A methionine lies at the heart of this site on the lysozyme inhibitor LprI N-terminal domain-containing protein from an unclassified Mesorhizobium. A 79-residue minibinder reaches it with two helices, which also cover the nonpolar side chains around it and meet charged ones farther out. Every structure here, and every gain, loss or tie in binding, is estimated by computation rather than measured.

Target sequence: MLKRWIGLCLLGLATFLPRHALAEQPKSDPRGAVLCAWMIYTEIEAVGETCSPEQDRDFLVFLQSQIDRIKAFIVRNSDTTPSALEDQQRRVREIAAKRRSASCQPEGDGMQLYSSIRSLDRRQIIAEMDKLLEVDREPLASPCL

Starting binder: QSPMTKIIIKIAMKKIKVLKQNPNLNSLVIQFAKGLKEEVTEPGEKKDLKDMLEEVKDYAEDHGEDELADQVQDILDEV

This is the structural model for those sequences.
């Protein structure tokens, strides 16, 4: 009696698992997408460097400190090198500066993101970054919001 | 799909076009492509994603990055 119902339960579990677990390639991080944060923060910093007033300079230094935390996470959790990420950030800054008129459009995508992050309390930004980076894992790009 | 998500999708597609130029970032190109596949829902965005992935694949082939081109094709097949 006991052996028969145990065997039926194991067979039922096996039929469920192949349909979901074995075929699934989870590309969504329930803790948040570190690559999305890197993309958004580097874009925001480049727009800020190009477009923001002098009084935002301390905020840009703060943003760079958070970007440095994200870069460190990516380097320790992937095959990506620090120099590759630094070169990419420099490239993003150069593009924003070369296209200043487009980058600084008040209704443009970059300025909308910059204004959103600039309006936040820095302690809130730190707290969210702490949660995002607390557990080492493969850096993913989904979900962005 | 929220307005912020649409902005992020546009930025991600722009970022991939630059990232593909550095072979040391190929793993990030693939992760962004996979993330875009999951986030893109509108038919116009799907067309833009397919066009961008074809551009990345062609660039990879032109520069001897055959593994990247194959991985991008696998993602293209799912879009």
């Amino acid at each position: 009696m006991l052996k028969r119902w145990i065997g039926l339960c194991l067979l039922g579990l096996a039929t469920f698992l192949p349909r979901h677990a074995l075929a699934e390639q989870p590309k969504s991080d329930p803790r948040g997408a570190v690559l999305c944060a890197w993309m958004i923060y580097t874009e925001i910093e480049a727009v800020g460097e190009t477009c923001s007033p002098e009084q935002d300079r301390d905020f840009l230094v703060f943003l760079q400190s958070q970007i440095d935390r994200i870069k460190a996470f990516i380097v320790r959790n992937s095959d990506t090198t620090p120099s590759a990420l630094e070169d990419q950030q420099r490239r993003v800054r150069e593009i924003a500066a070369k296209r200043r008129s487009a980058s600084c459009q008040p209704e443009g995508d970059g300025m909308q993101l910059y204004s959103s992050i600039r309006s936040l309390d820095r302690r809130q930004i730190i707290a969210e970054m702490d949660k995002l980076l607390e557990v080492d894992r493969e850096p993913l790009a989904s979900p962005c919001l | 799909q929220s307005p912020m998500t649409k902005i992020i999708i546009k930025i991600a597609m722009k970022k991939i076009k630059v990232l593909k130029q550095n072979p040391n970032l190929n793993s990030l190109v693939i992760q962004f492509a996979k993330g875009l596949k999951e986030e893109v829902t509108e038919p116009g965005e799907k067309k833009d994603l397919k066009d961008m992935l074809e551009e990345v694949k062609d660039y990879a082939e032109d520069h001897g990055e055959d593994e990247l081109a194959d991985q991008v094709q696998d993602i293209l097949d799912e879009v």

The first candidate carries I8E, and if the binder is given this swap, it will likely bind the target worse. In the binder's first helix, I8 rests against the target's I40, C144 and L145. With glutamate there, the model cannot place the binder reliably, plausibly because burying a charge among nonpolar groups is costly.

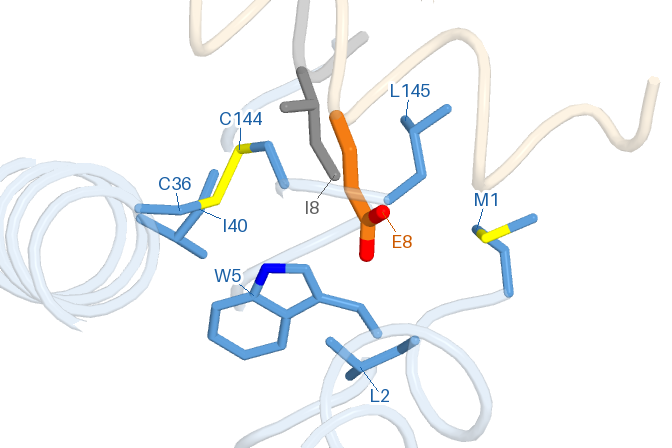
I8E near the target's I40, C144 and L145, with the old side chain gray, the new one orange and target residues blue. Only one of the repeated predictions is pictured each time, with dashes for its possible hydrogen bonds; the discussion ignores those that don't recur across predictions.

Where A12H is made instead, the binder's predicted affinity slips. The small alanine touches the target's central methionine, M39, whereas the histidine variant has no dependable bound arrangement. A rigid, polar ring may suit this spot poorly. The starting design stays.

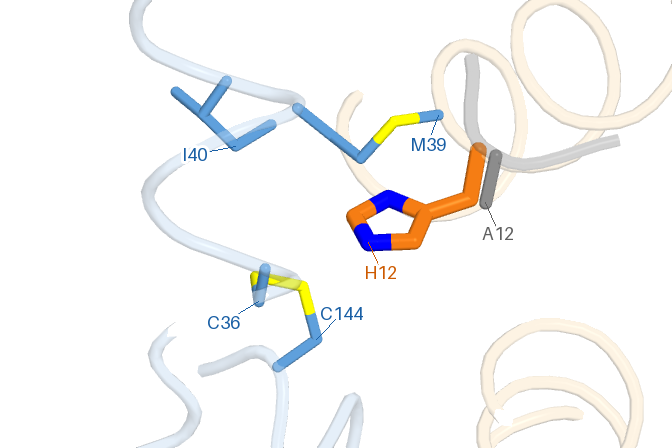
A12H beside the target's C36, M39, I40 and C144.

Next to the starting design, the I11L+G35A candidate is predicted to bind better. Leucine at binder position 11 keeps the target's M39 and E43 as neighbors and trades L113 for I40. In the second helix, alanine settles against the target's A141 and S142, which glycine only grazes, and alanine also generally stabilizes helices. Either swap could outweigh what is lost: binder F32's contact with target W38, and binder E39's hydrogen bond to target S142. Both are carried forward.

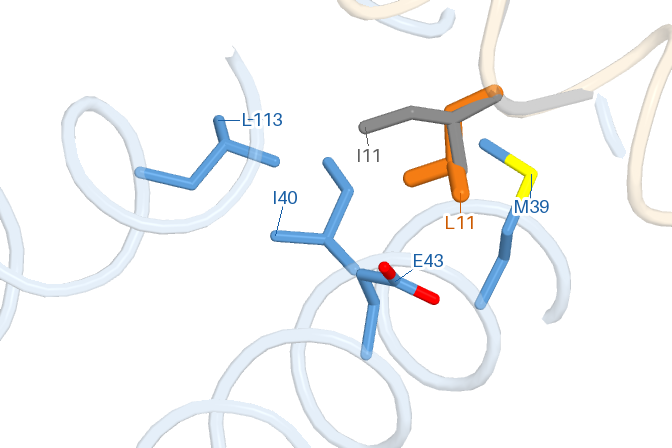
I11L among the target's M39, I40, E43 and L113.

With V18I added, engagement with the target likely intensifies greatly. Late in the first helix, valine touches the target's R91, and isoleucine reaches I95 as well. The extra carbon seems to extend the nonpolar fit while preserving the branched shape. This becomes the best design so far.

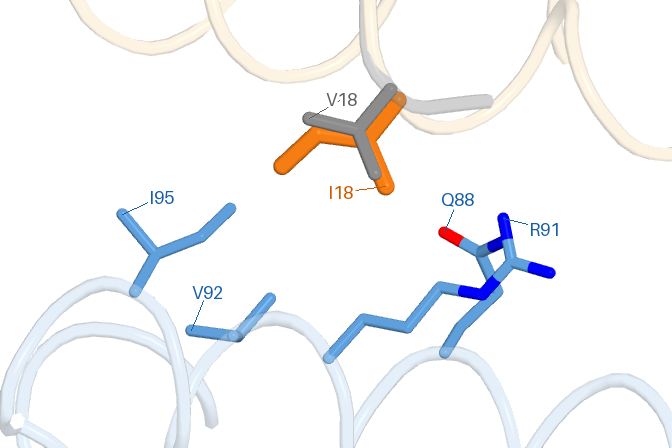
V18I facing the target's Q88, R91, V92 and I95.

Once Q31E is introduced in the second helix, the binder is expected to hold the target far more loosely. Both side chains lie against the target's L35, but glutamate brings a negative charge close to its E138, so repulsion is a likely cause. Binder L28 also loses contact with target W38. The swap is dropped.

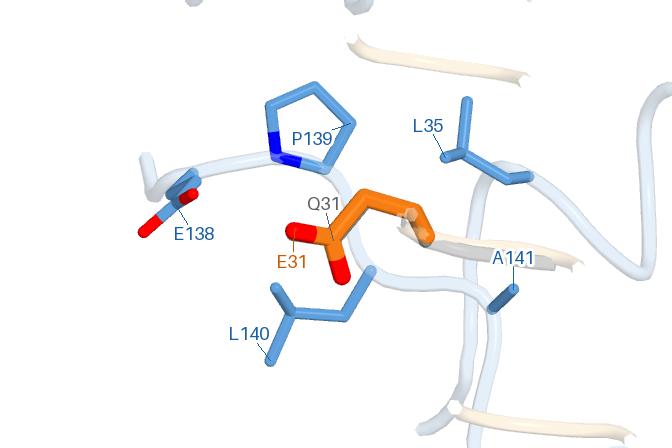
Q31E near the target's L35 and the loop from E138 to A141.

Applied to the best design so far, I8T+F32Y strongly disfavors predicted binding. Threonine keeps the target's I40 and C144 and gains M39, but loses L145, as does binder T5. Tyrosine retains phenylalanine's contacts with the target's L35, M39 and A141 and adds a hydrogen bond to the L35 backbone. Each swap brings a hydroxyl into largely nonpolar surroundings, which may be costly, though their effects cannot be separated. Neither is kept.

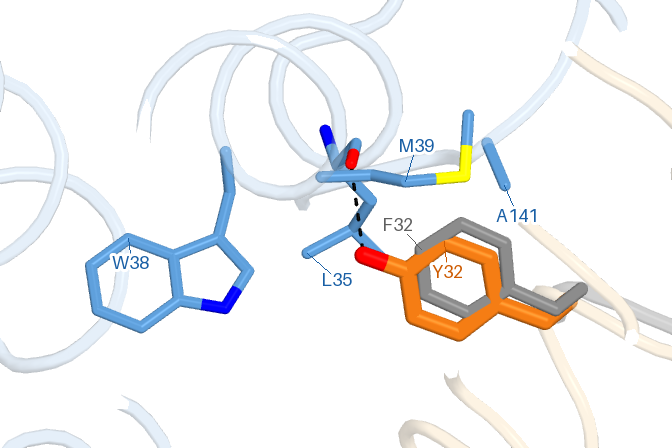
F32Y against the target's L35, W38, M39 and A141.

If the binder is given F32I alone, it will likely bind much worse. Isoleucine still meets the target's M39 and A141 but misses L35, while binder L11 loses target M39 and binder K15 and L19 lose target W38. New polar contacts from K15 evidently do not compensate. The broad ring, which stays, may help seat both helices.

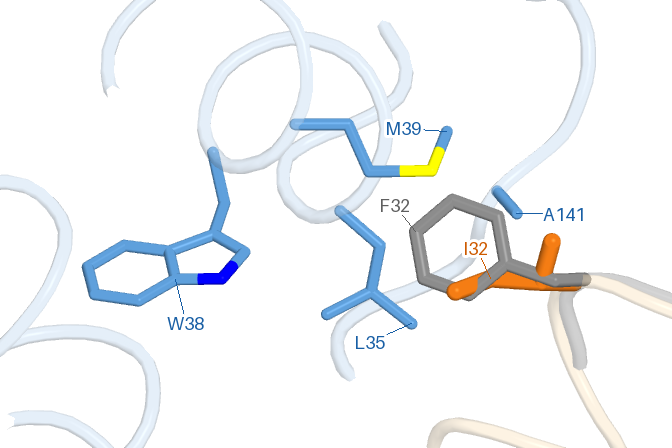
F32I with the target's L35, W38, M39 and A141.

Where L11W is made, computed affinity falls steeply. Leucine fits among the target's M39, I40 and E43, but tryptophan leaves the binder without a trustworthy placement. Its double ring is probably too large for the space, and leucine remains.

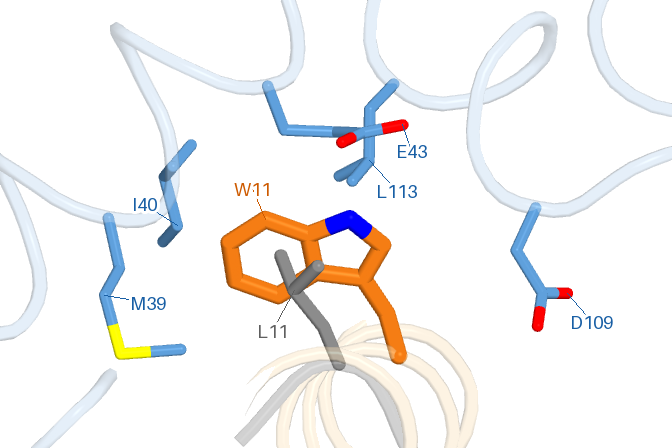
L11W amid the target's M39, I40, E43, D109 and L113.

Next to the best design so far, the E38D candidate is predicted to bind worse. Neither side chain at this second-helix position steadily touches the target, and binder E39 even regains its hydrogen bond to target S142. The contacts do not explain the result, though aspartate's weaker preference for helices might. Glutamate stays.

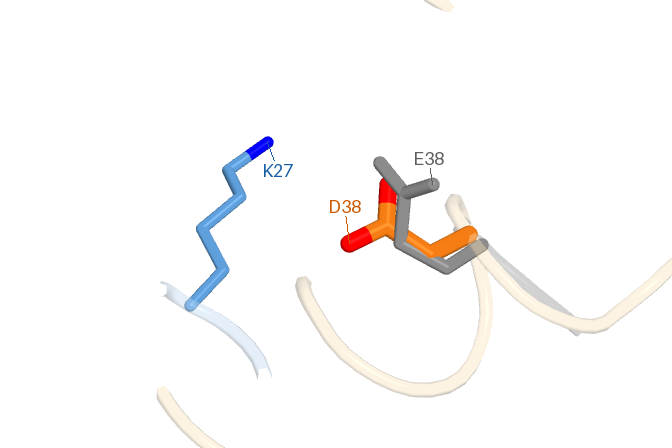
E38D and the target's K27.

The M4N+I18Q candidate's engagement with the target likely fades. Near the start of the first helix, M4 leans on the target's L113, whereas asparagine finds no lasting partner. Glutamine at position 18 exchanges packing against the target's R91 and I95 for hydrogen bonds with Q88 and R91. Lost nonpolar contact at either position could be responsible, and both swaps are discarded.

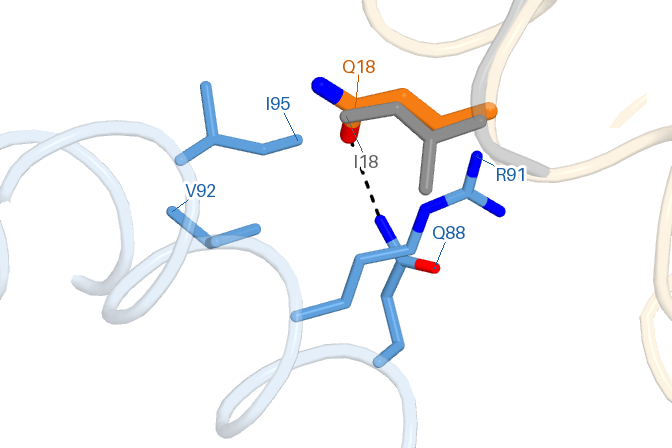
I18Q beside the target's Q88, R91, V92 and I95.

Once K10G is introduced, the modelled binder holds the target far more loosely. Glycine removes a salt bridge to the target's D109 and may also loosen the first helix, where binder I7 loses target Q112 and binder L11 loses target I40. Contacts gained elsewhere appear insufficient, and lysine is retained.

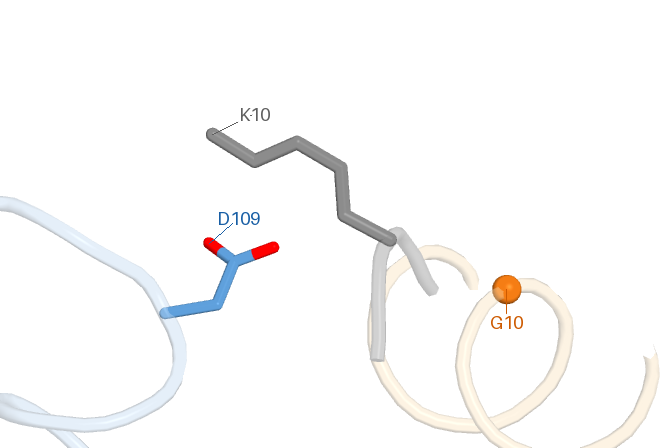
K10G opposite the target's D109.

Applied to the best design so far, K15N strongly favors predicted binding. In the first helix, lysine lies along the target's W38 and M39, while asparagine keeps M39 and hydrogen-bonds to its Q88. Binder I18 gains the target's Q88 and V92, and binder N22 bonds to target D87, although binder L25 leaves Q88. A shorter, neutral side chain may let this end of the helix settle closer. The swap is carried forward.

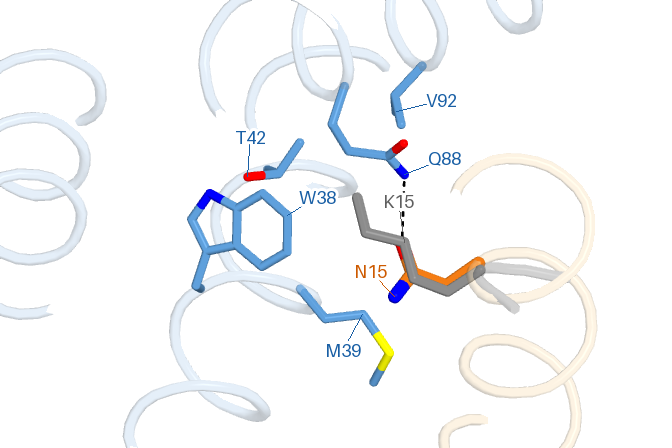
K15N among the target's W38, M39, T42, Q88 and V92.

If the binder is next given N22D+Q31D, it will likely bind about as well as before. In the binder's connecting loop, position 22 trades its hydrogen bond to target D87 for a close approach of like charges. Aspartate at 31 gives up packing against the target's L35 and L140, and binder Q21 loses its bond to target R91. These changes look unfavorable and leave the tie unexplained. The pair is not kept.

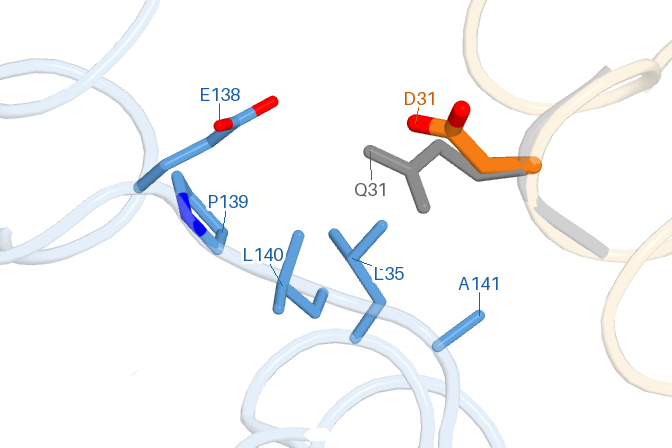
Q31D near the target's L35, E138, P139, L140 and A141.

Where A12M is made, predicted affinity climbs. Methionine keeps the contact with target M39 and extends to C144. Binder Q31 gains a hydrogen bond to the target's A141 backbone, and binder E39 bonds to its S142 and C144 backbone, although binder I18 loses target V92. Comparison with histidine suggests that there is room here for a larger side chain if it is flexible and nonpolar. A12M joins the best design so far.

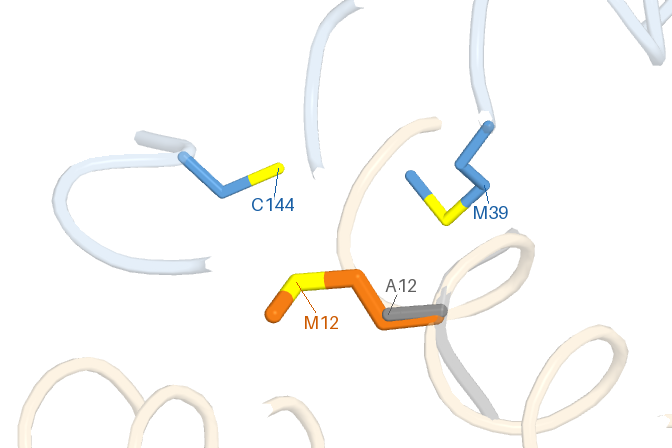
A12M with the target's M39 and C144.

Next to that design, the I18F candidate is expected to bind much worse. Phenylalanine keeps the target's I95 but loses Q88 and R91. Binder N22 and Q31 also lose hydrogen bonds to the target's D87 and P139, respectively. The ring may exceed the available space and shift the binder, so isoleucine stays.

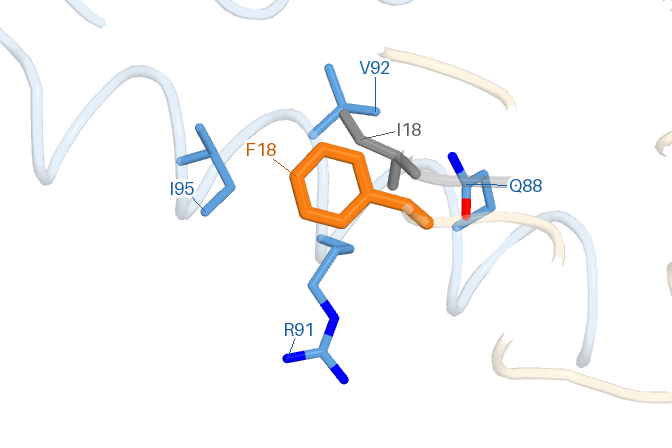
I18F facing the target's Q88, R91, V92 and I95.

The K14R candidate's engagement with the target likely remains steady. From the first helix, either side chain forms a salt bridge with the target's E43, suggesting that either form of positive charge serves. Lysine is retained.

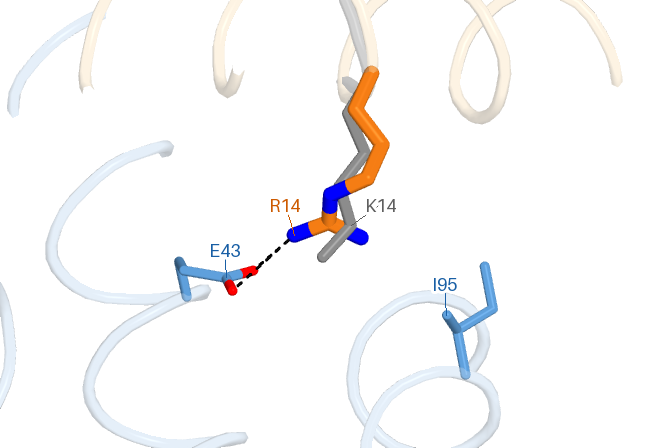
K14R near the target's E43 and I95.

The best design overall carries I11L+A12M+K15N+V18I+G35A. It is predicted to bind far better than the start, and its interface is modelled with confidence.

Final binder: QSPMTKIIIKLMMKNIKILKQNPNLNSLVIQFAKALKEEVTEPGEKKDLKDMLEEVKDYAEDHGEDELADQVQDILDEV

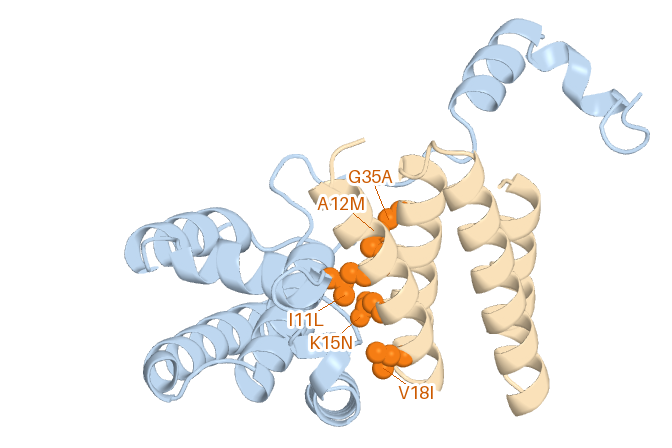
The final complex, with the target pale blue, the binder pale orange and side chains that differ from the start as orange spheres.

For this target, the predictions favor a closely fitted nonpolar core around its M39: isoleucine at binder position 8, leucine at 11, methionine at 12 and phenylalanine at 32, with alanine at 35 against the neighboring target loop. The gain from L11 and A35 is seen only as a pair. At binder position 18, isoleucine suits the target's R91 and I95 better than smaller valine or bulkier phenylalanine.

Around that core, the favored design has asparagine at 15 for the target's Q88, lysine at 10 for its D109, and lysine or arginine at 14 for its E43. The predictions argue against charge at binder position 8, histidine at 12, large rings at 11 or 18, isoleucine at 32, and the helix-weakening choices of glycine at 10 and aspartate at 38. They also disfavor glutamate at 31, which approaches the target's E138, although the shorter aspartate is tolerated there alongside N22D.